Editing a nanobody against an ankyrin repeat protein

A lone arginine stands among the glutamates and aspartates of a mostly helical site on the target, an ankyrin repeat domain-containing protein from Actinomycetes. The binder is a 123-residue nanobody. All structures and binding outcomes here are computed, so experiments might tell a different story.

Target sequence: MAEPDLSVLRERAANGDQTAIDILIELAGERGDMDELRGLAENGSSDAADQLIEVATELGDLGELRRLADGGNITAAEQLRELTEE

Starting nanobody: EVQLLESGGGEVQPGGSLRLSCAASGFSISYRLMSWYRQAPGKQREWVSTIVNNNLTKYAESVKGRFTISRDNAKNTLYLQMSSLRAEDTAVYYCARRRFTRRGGRLRAYNVWGQGTLVTVKP

Predicted structure:
């Protein structure tokens, strides 16, 4: 399977192309690329934020969950609580 | 067509070792988040381990120090090296990749599974 050109997709996403944004979220989620998901979430994508929480939870990244919880994300706070009980 | 085929399961004595393989076809495992899950009889499927790259691997607490996830990108194959096996490790083991679908206007992640390979740890 051919890999898409990320630089082109990122340029399109920066210009508001929703299709490029969706492709980037899917690729980042499939790759566990939290940096990409974070950038997309900071630019307003709720889908990216959801995927960032899912990936961070799976990888046990407490720092990422704490940053999201401190910013008011209730789901991230709940996931952080569940992971720290152990 | 996307397929995952697990192999390497079998019967082993407590304290023994097995290496599970997951051959992927229809996509490249390079740079992808890949995971192992397991399901014991009568229980829900549970997460075992995830690999993102050679430097980022994660393990369920119950298997830390005993299991090692790895992959060979040239063979497009994911591995789980299991050691110090216990009766509690008896399960069908599945490899998994993350996929996406759009439901109700939202992207939703789900796992694609292989058929599984049975590991039985005997007394």
């Amino acid at each position: 399977m051919a890999e898409p050109d990320l630089s082109v997709l990122r340029e399109r996403a920066a210009n508001g192309d929703q299709t490029a944004i969706d492709i980037l979220i899917e690729l980042a989620g499939e790759r566990g690329d939290m940096d990409e998901l974070r950038g997309l979430a900071e630019n307003g994508s709720s889908d990216a934020a959801d995927q960032l929480i899912e990936v961070a939870t799976e990888l046990g990244d407490l720092g990422e969950l704490r940053r999201l919880a401190d910013g008011g994300n209730i789901t991230a706070a709940e996931q952080l609580r569940e992971l720290t009980e152990e | 067509e996307v397929q995952l085929l697990e192999s390497g399961g079998g019967e082993v004595q407590p304290g023994g070792s097995l290496r599970l393989s997951c051959a992927a076809s229809g996509f490249s495992i390079s740079y992808r988040l890949m995971s192992w899950y397991r399901q014991a009889p009568g229980k829900q499927r549970e997460w075992v381990s995830t690999i993102v790259n050679n430097n980022l691997t994660k393990y369920a607490e119950s298997v830390k120090g005993r299991f090692t996830i790895s992959r060979d990108n040239a063979k497009n194959t994911l591995y789980l090296q299991m050691s110090s096996l216990r009766a509690e490790d008896t399960a069908v083991y599945y490899c998994a990749r993350r996929r996406f679908t759009r439901r109700g206007g939202r992207l939703r992640a789900y796992n694609v599974w292989g058929q599984g390979t049975l590991v039985t740890v005997k007394p």

Residues are numbered sequentially along each chain, not by an antibody scheme. Each mutant is made from the current lead, the best design so far, and compared with it.

1. Edit: T50N. Predicted verdict: destabilizing for binding. In the binder's CDR2, Thr50 hydrogen-bonds to target Glu58. Asparagine can also donate a hydrogen bond, but its different reach and shape may fit poorly here. The mutant cannot be placed reliably on the target, so its contacts are unknown. Thr50 stays.

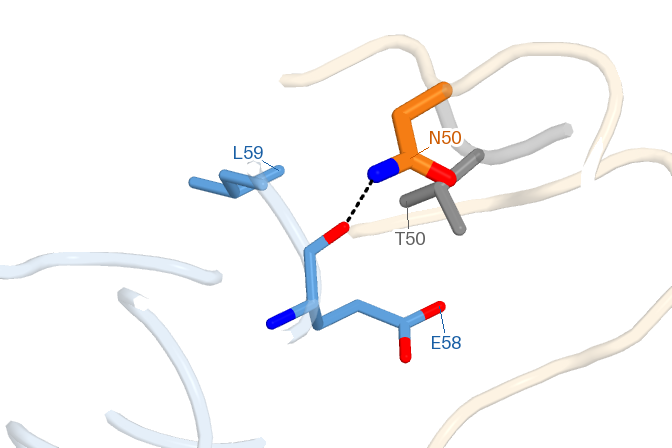
The T50N edit, with the old side chain in gray, the new one in orange, and target Glu58 and Leu59 in blue. Throughout, dashed lines are the polar contacts of just the one model drawn; a bond that most other predictions lack is treated as absent in the text.

2. The L107N mutant is predicted to be a weaker binder than the current lead. Leu107 in CDR3 rests against target Asp22, Ile25 and Asp47. No trustworthy complex emerges with asparagine, but a polar amide is plausibly a poor substitute for leucine's nonpolar packing. Leu107 is retained.

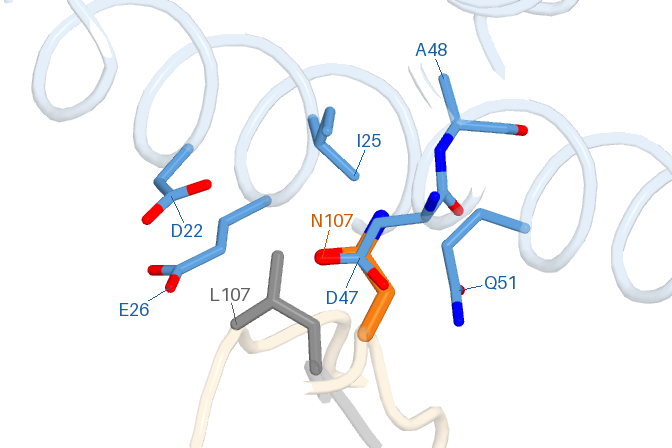
The L107N mutant laid onto the earlier design's pose, near target Asp22, Ile25, Asp47 and Gln51.

3. Carrying N53Y, the binder improves on the current lead in predicted binding. Asn53 in CDR2 has no lasting contact with the target. Tyr53 lies against target Arg31 and Asp33, hydrogen-bonds to Asp33, and pairs its backbone with that of Arg31. The larger side chain seems to span a gap that asparagine leaves open. Elsewhere, binder Tyr31 gains target Ala2 and Glu3, and binder Tyr37 bonds to target Glu58, while losses include the salt bridge from binder Arg97 to target Glu30. N53Y is carried forward.

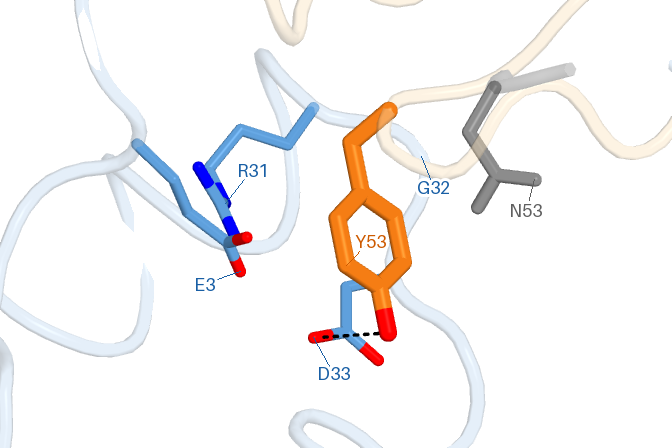
The N53Y edit, with the old binder laid onto the new pose, near target Glu3, Arg31, Gly32 and Asp33.

4. The computed outcome of R106T is no real change in binding. Arg106 in CDR3 forms a salt bridge with target Asp50, whereas threonine finds no steady partner. Binder Val52 meanwhile picks up target Leu59, so the bridge may be either dispensable or compensated. The lead keeps Arg106.

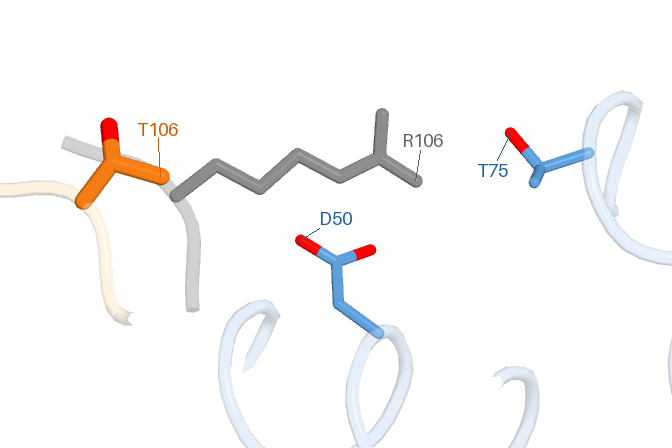
The R106T edit beside target Asp50 and Thr75.

5. The G105H mutant brings no predicted gain and no loss. Glycine and histidine alike only graze target Asp47 from this CDR3 position, so the ring appears to have little to hold. Binder Val52 gains contact with target Leu59, and binder Tyr53 loses its hydrogen bond to target Asp33. Gly105 stays.

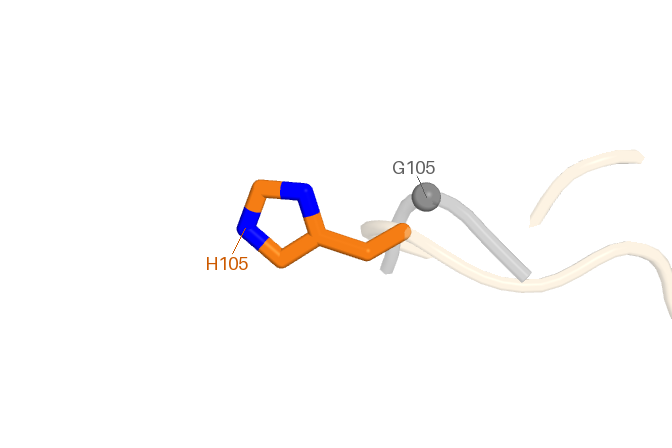
The G105H edit, with the old binder laid onto the new pose and no target residue near enough to draw.

6. Edit: A109H. Predicted verdict: neutral for binding. Ala109 in CDR3 sits against target Glu54, and histidine keeps that contact while adding a hydrogen bond. The bond from binder Tyr53 to target Asp33 disappears, which may cancel the benefit. The edit is set aside.

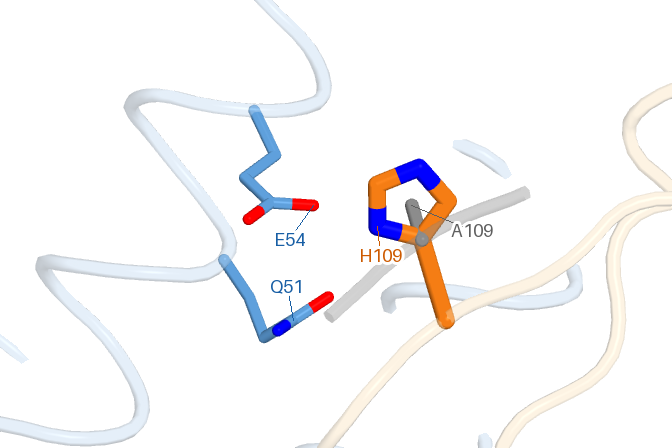
The A109H edit beside target Gln51 and Glu54.

7. The V52S mutant is modelled as a weaker binder than the current lead. Val52 in CDR2 presses on target Gly32, while serine only brushes it and the neighboring Arg31. Glycine leaves its backbone exposed, and valine's methyl groups probably cover that surface better than a small hydroxyl does. New contacts elsewhere, including binder Trp47 against target Glu58, do not make up the difference. Val52 remains.

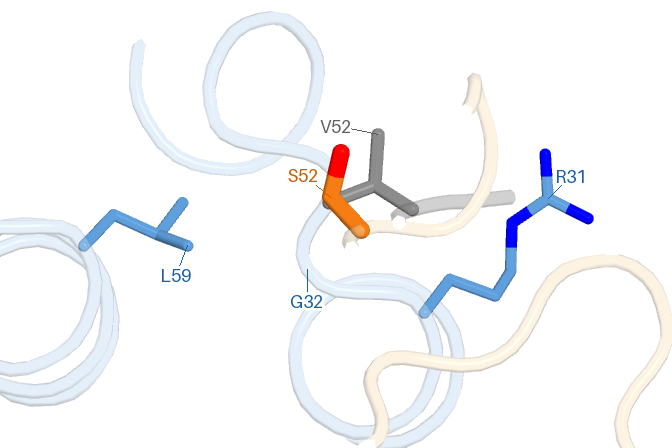
The V52S edit beside target Arg31, Gly32 and Leu59.

8. Carrying A109V, the binder is essentially unchanged in predicted binding. Valine touches target Glu54 as alanine does, and no other contact shifts. Together with the histidine result, this suggests that the position tolerates extra bulk without rewarding it. Ala109 stays.

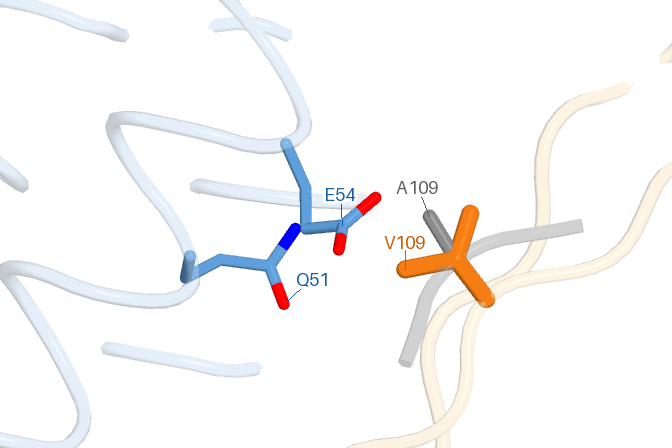
The A109V edit beside target Gln51 and Glu54.

9. The predicted outcome of L33T is a large loss of binding. Leu33 in CDR1 covers target Gly32 and makes a backbone-to-backbone hydrogen bond with target Glu30. The mutant's placement is too uncertain to read contacts from. Threonine is shorter, more polar and branched next to the backbone, so it may sacrifice the packing and disturb that bond. The edit is dropped.

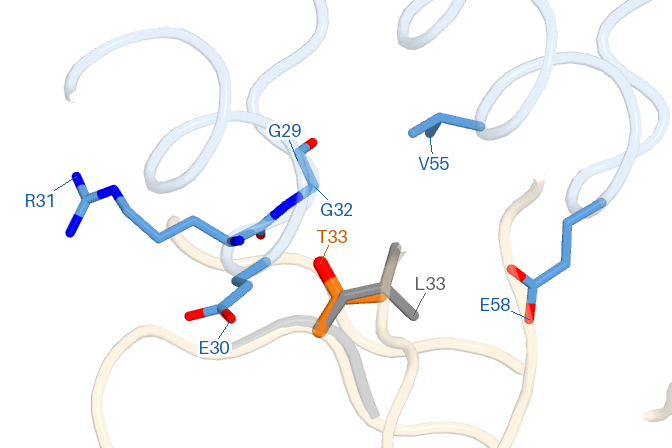
The L33T mutant laid onto the earlier design's pose, near target Glu30, Arg31, Gly32 and Glu58.

10. The F100L mutant is a keeper, predicted to bind the target better. Phe100 in CDR3 lies against target Gly29, Glu30 and Gln51. Leucine keeps these contacts and adds a backbone hydrogen bond to Glu30, perhaps because the smaller side chain lets the loop settle closer. Binder Arg98 now bonds to the backbone of target Gly29, and binder Leu33 and Val52 reach target Arg31 and Leu59, respectively. Framework residues Tyr37 and Trp47 give up contacts with target Glu58 and Leu59. The lead now carries N53Y and F100L.

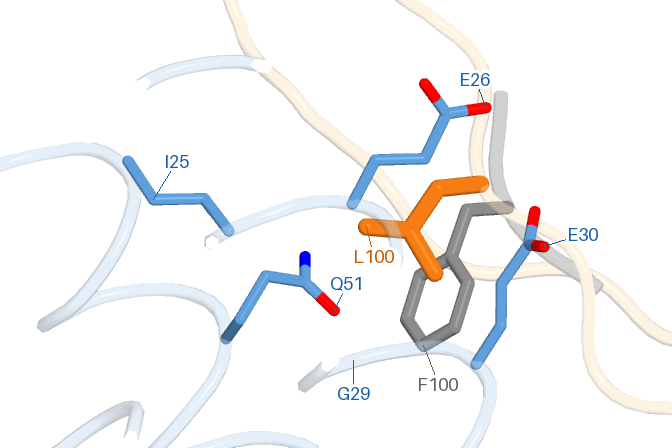
The F100L edit among target Ile25, Glu26, Gly29, Glu30 and Gln51.

11. Edit: R98L. Predicted verdict: strongly destabilizing for binding. Arg98 in CDR3 forms salt bridges with target Glu54 and Glu58, and hydrogen-bonds to target Gln51 and the Gly29 backbone. A leucine side chain can make none of these interactions, which likely explains the loss, although the mutant yields no dependable structure to inspect. Arg98 is kept.

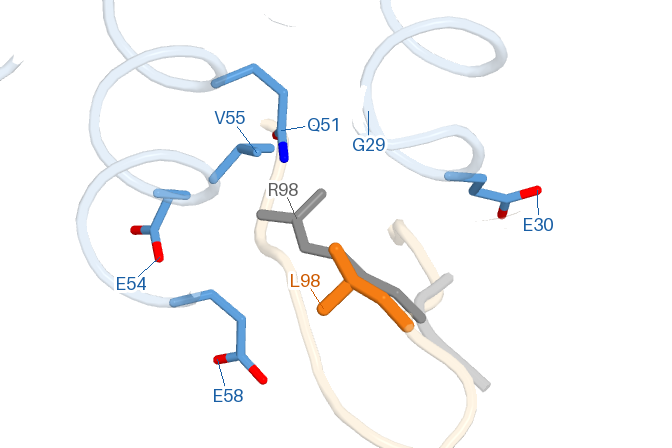
The R98L edit among target Gly29, Gln51, Glu54 and Glu58.

12. The L33Y mutant is predicted to be a stronger binder than the current lead. Tyr33 preserves leucine's backbone bond to target Glu30 and its packing against target Arg31 and Gly32. It also extends to target Glu58 and Leu59, hydrogen-bonding to the glutamate. Reach would explain both this result and the failure of the shorter threonine. There are apparent costs: binder Arg32 loses its salt bridge with target Glu30 and sits near the like-charged target Arg31, and binder Leu100 no longer leans on that glutamate. L33Y joins the lead.

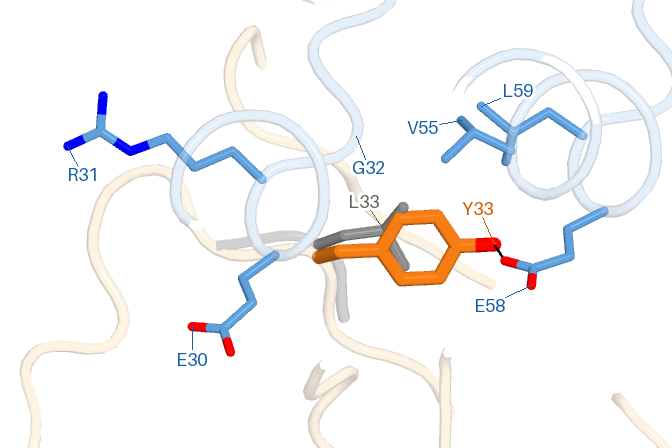
The L33Y edit among target Glu30, Arg31, Gly32, Glu58 and Leu59.

13. Carrying Y31G, the binder is about level with the current lead in computed binding. Tyr31 in CDR1 rests on target Arg31, which glycine scarcely reaches, and binder Leu107 also loses its hold on target Gln51. However, binder Arg32 no longer crowds target Arg31, and that relief may offset the losses. Tyr31 stays.

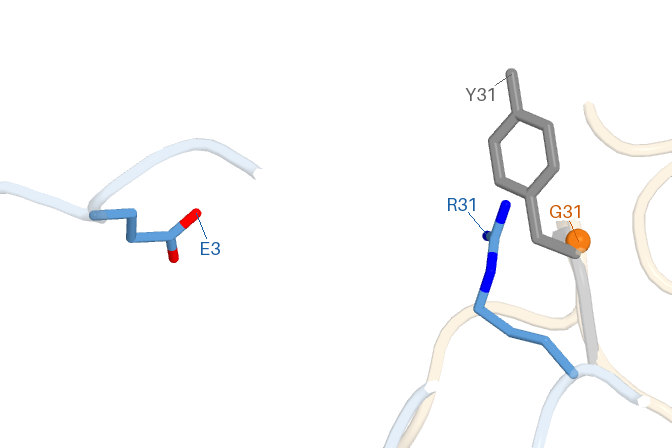
The Y31G edit beside target Glu3 and Arg31.

14. The expected outcome of S28T is no real change in binding. Ser28 in CDR1 only skims target Met1 and Glu3, and threonine makes no persistent contact, suggesting a peripheral position. Binder Arg32 trades its closeness to target Arg31 for a salt bridge with target Glu30, and the contacts do not explain why this brings no gain. Ser28 remains.

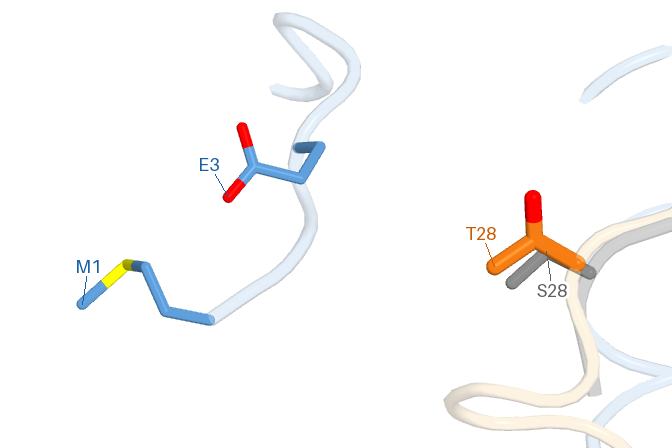
The S28T edit beside target Met1 and Glu3.

15. The N55D mutant shows neither gain nor loss in predicted binding. Neither asparagine nor aspartate engages the target steadily from this CDR2 position. The new negative charge probably lies too far from the acidic surface to matter. The lead keeps Asn55.

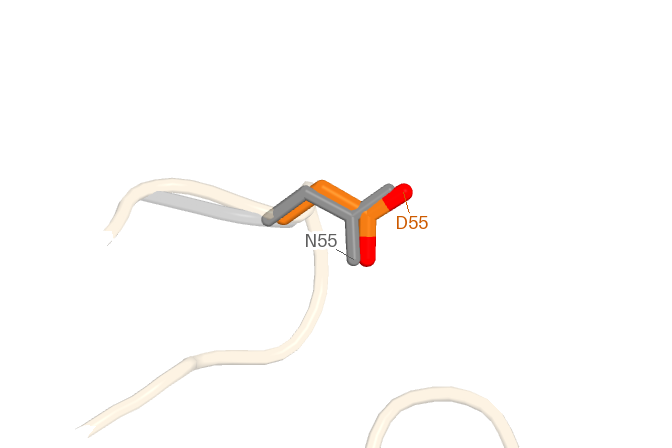
The N55D edit, with no target residue near enough to draw.

16. Edit: Y53N. Predicted verdict: destabilizing for binding. Restoring the original asparagine removes the packing against target Arg31, Gly32 and Asp33, along with the hydrogen bonds to that stretch. Binder Tyr31 also lets go of target Arg31, and binder Ala109 loses its backbone bond to target Glu54. Binder Arg32 regains its salt bridge with target Glu30, but that is not enough. Tyr53 evidently still matters alongside the later edits, and it stays.

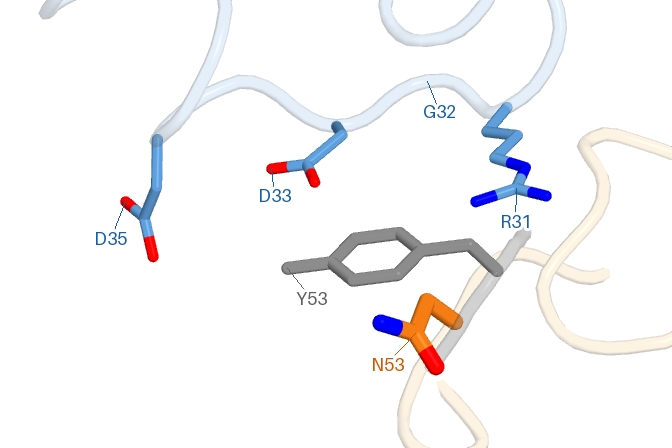
The Y53N edit beside target Arg31, Gly32, Asp33 and Asp35.

The best design overall carries L33Y, N53Y and F100L. It is predicted to bind far better than the starting nanobody, and its interface is modelled with confidence.

Final sequence: EVQLLESGGGEVQPGGSLRLSCAASGFSISYRYMSWYRQAPGKQREWVSTIVYNNLTKYAESVKGRFTISRDNAKNTLYLQMSSLRAEDTAVYYCARRRLTRRGGRLRAYNVWGQGTLVTVKP

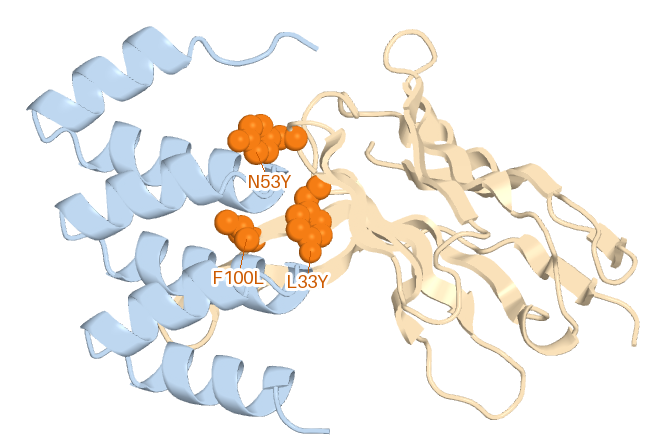
The whole final complex, with the target in pale blue, the binder in pale orange, and the side chains changed from the start as orange spheres.

The predictions favor a binder that meets this target's acidic helices with positive charge from CDR3. Binder Arg98 is central, bridging target Glu54 and Glu58. In the final model, binder Arg97 and Arg99 also pair with target Glu30, binder Arg102 with target Asp47, and binder Arg108 with target Glu54, although no mutant tests these pairs directly.

Around the target's stretch from Glu30 to Asp33, the predictions favor backbone hydrogen bonds supported by tyrosines at binder positions 33 and 53, whose rings pack while their hydroxyls can reach acidic groups. They also favor nonpolar Val52, Leu100 and Leu107 in the binder, and keeping Thr50. The edits tried at binder positions 28, 31, 55, 105, 106 and 109 make little predicted difference. What to avoid is replacing Arg98 with a nonpolar residue, or putting small polar side chains at binder positions 33, 52, 53 and 107.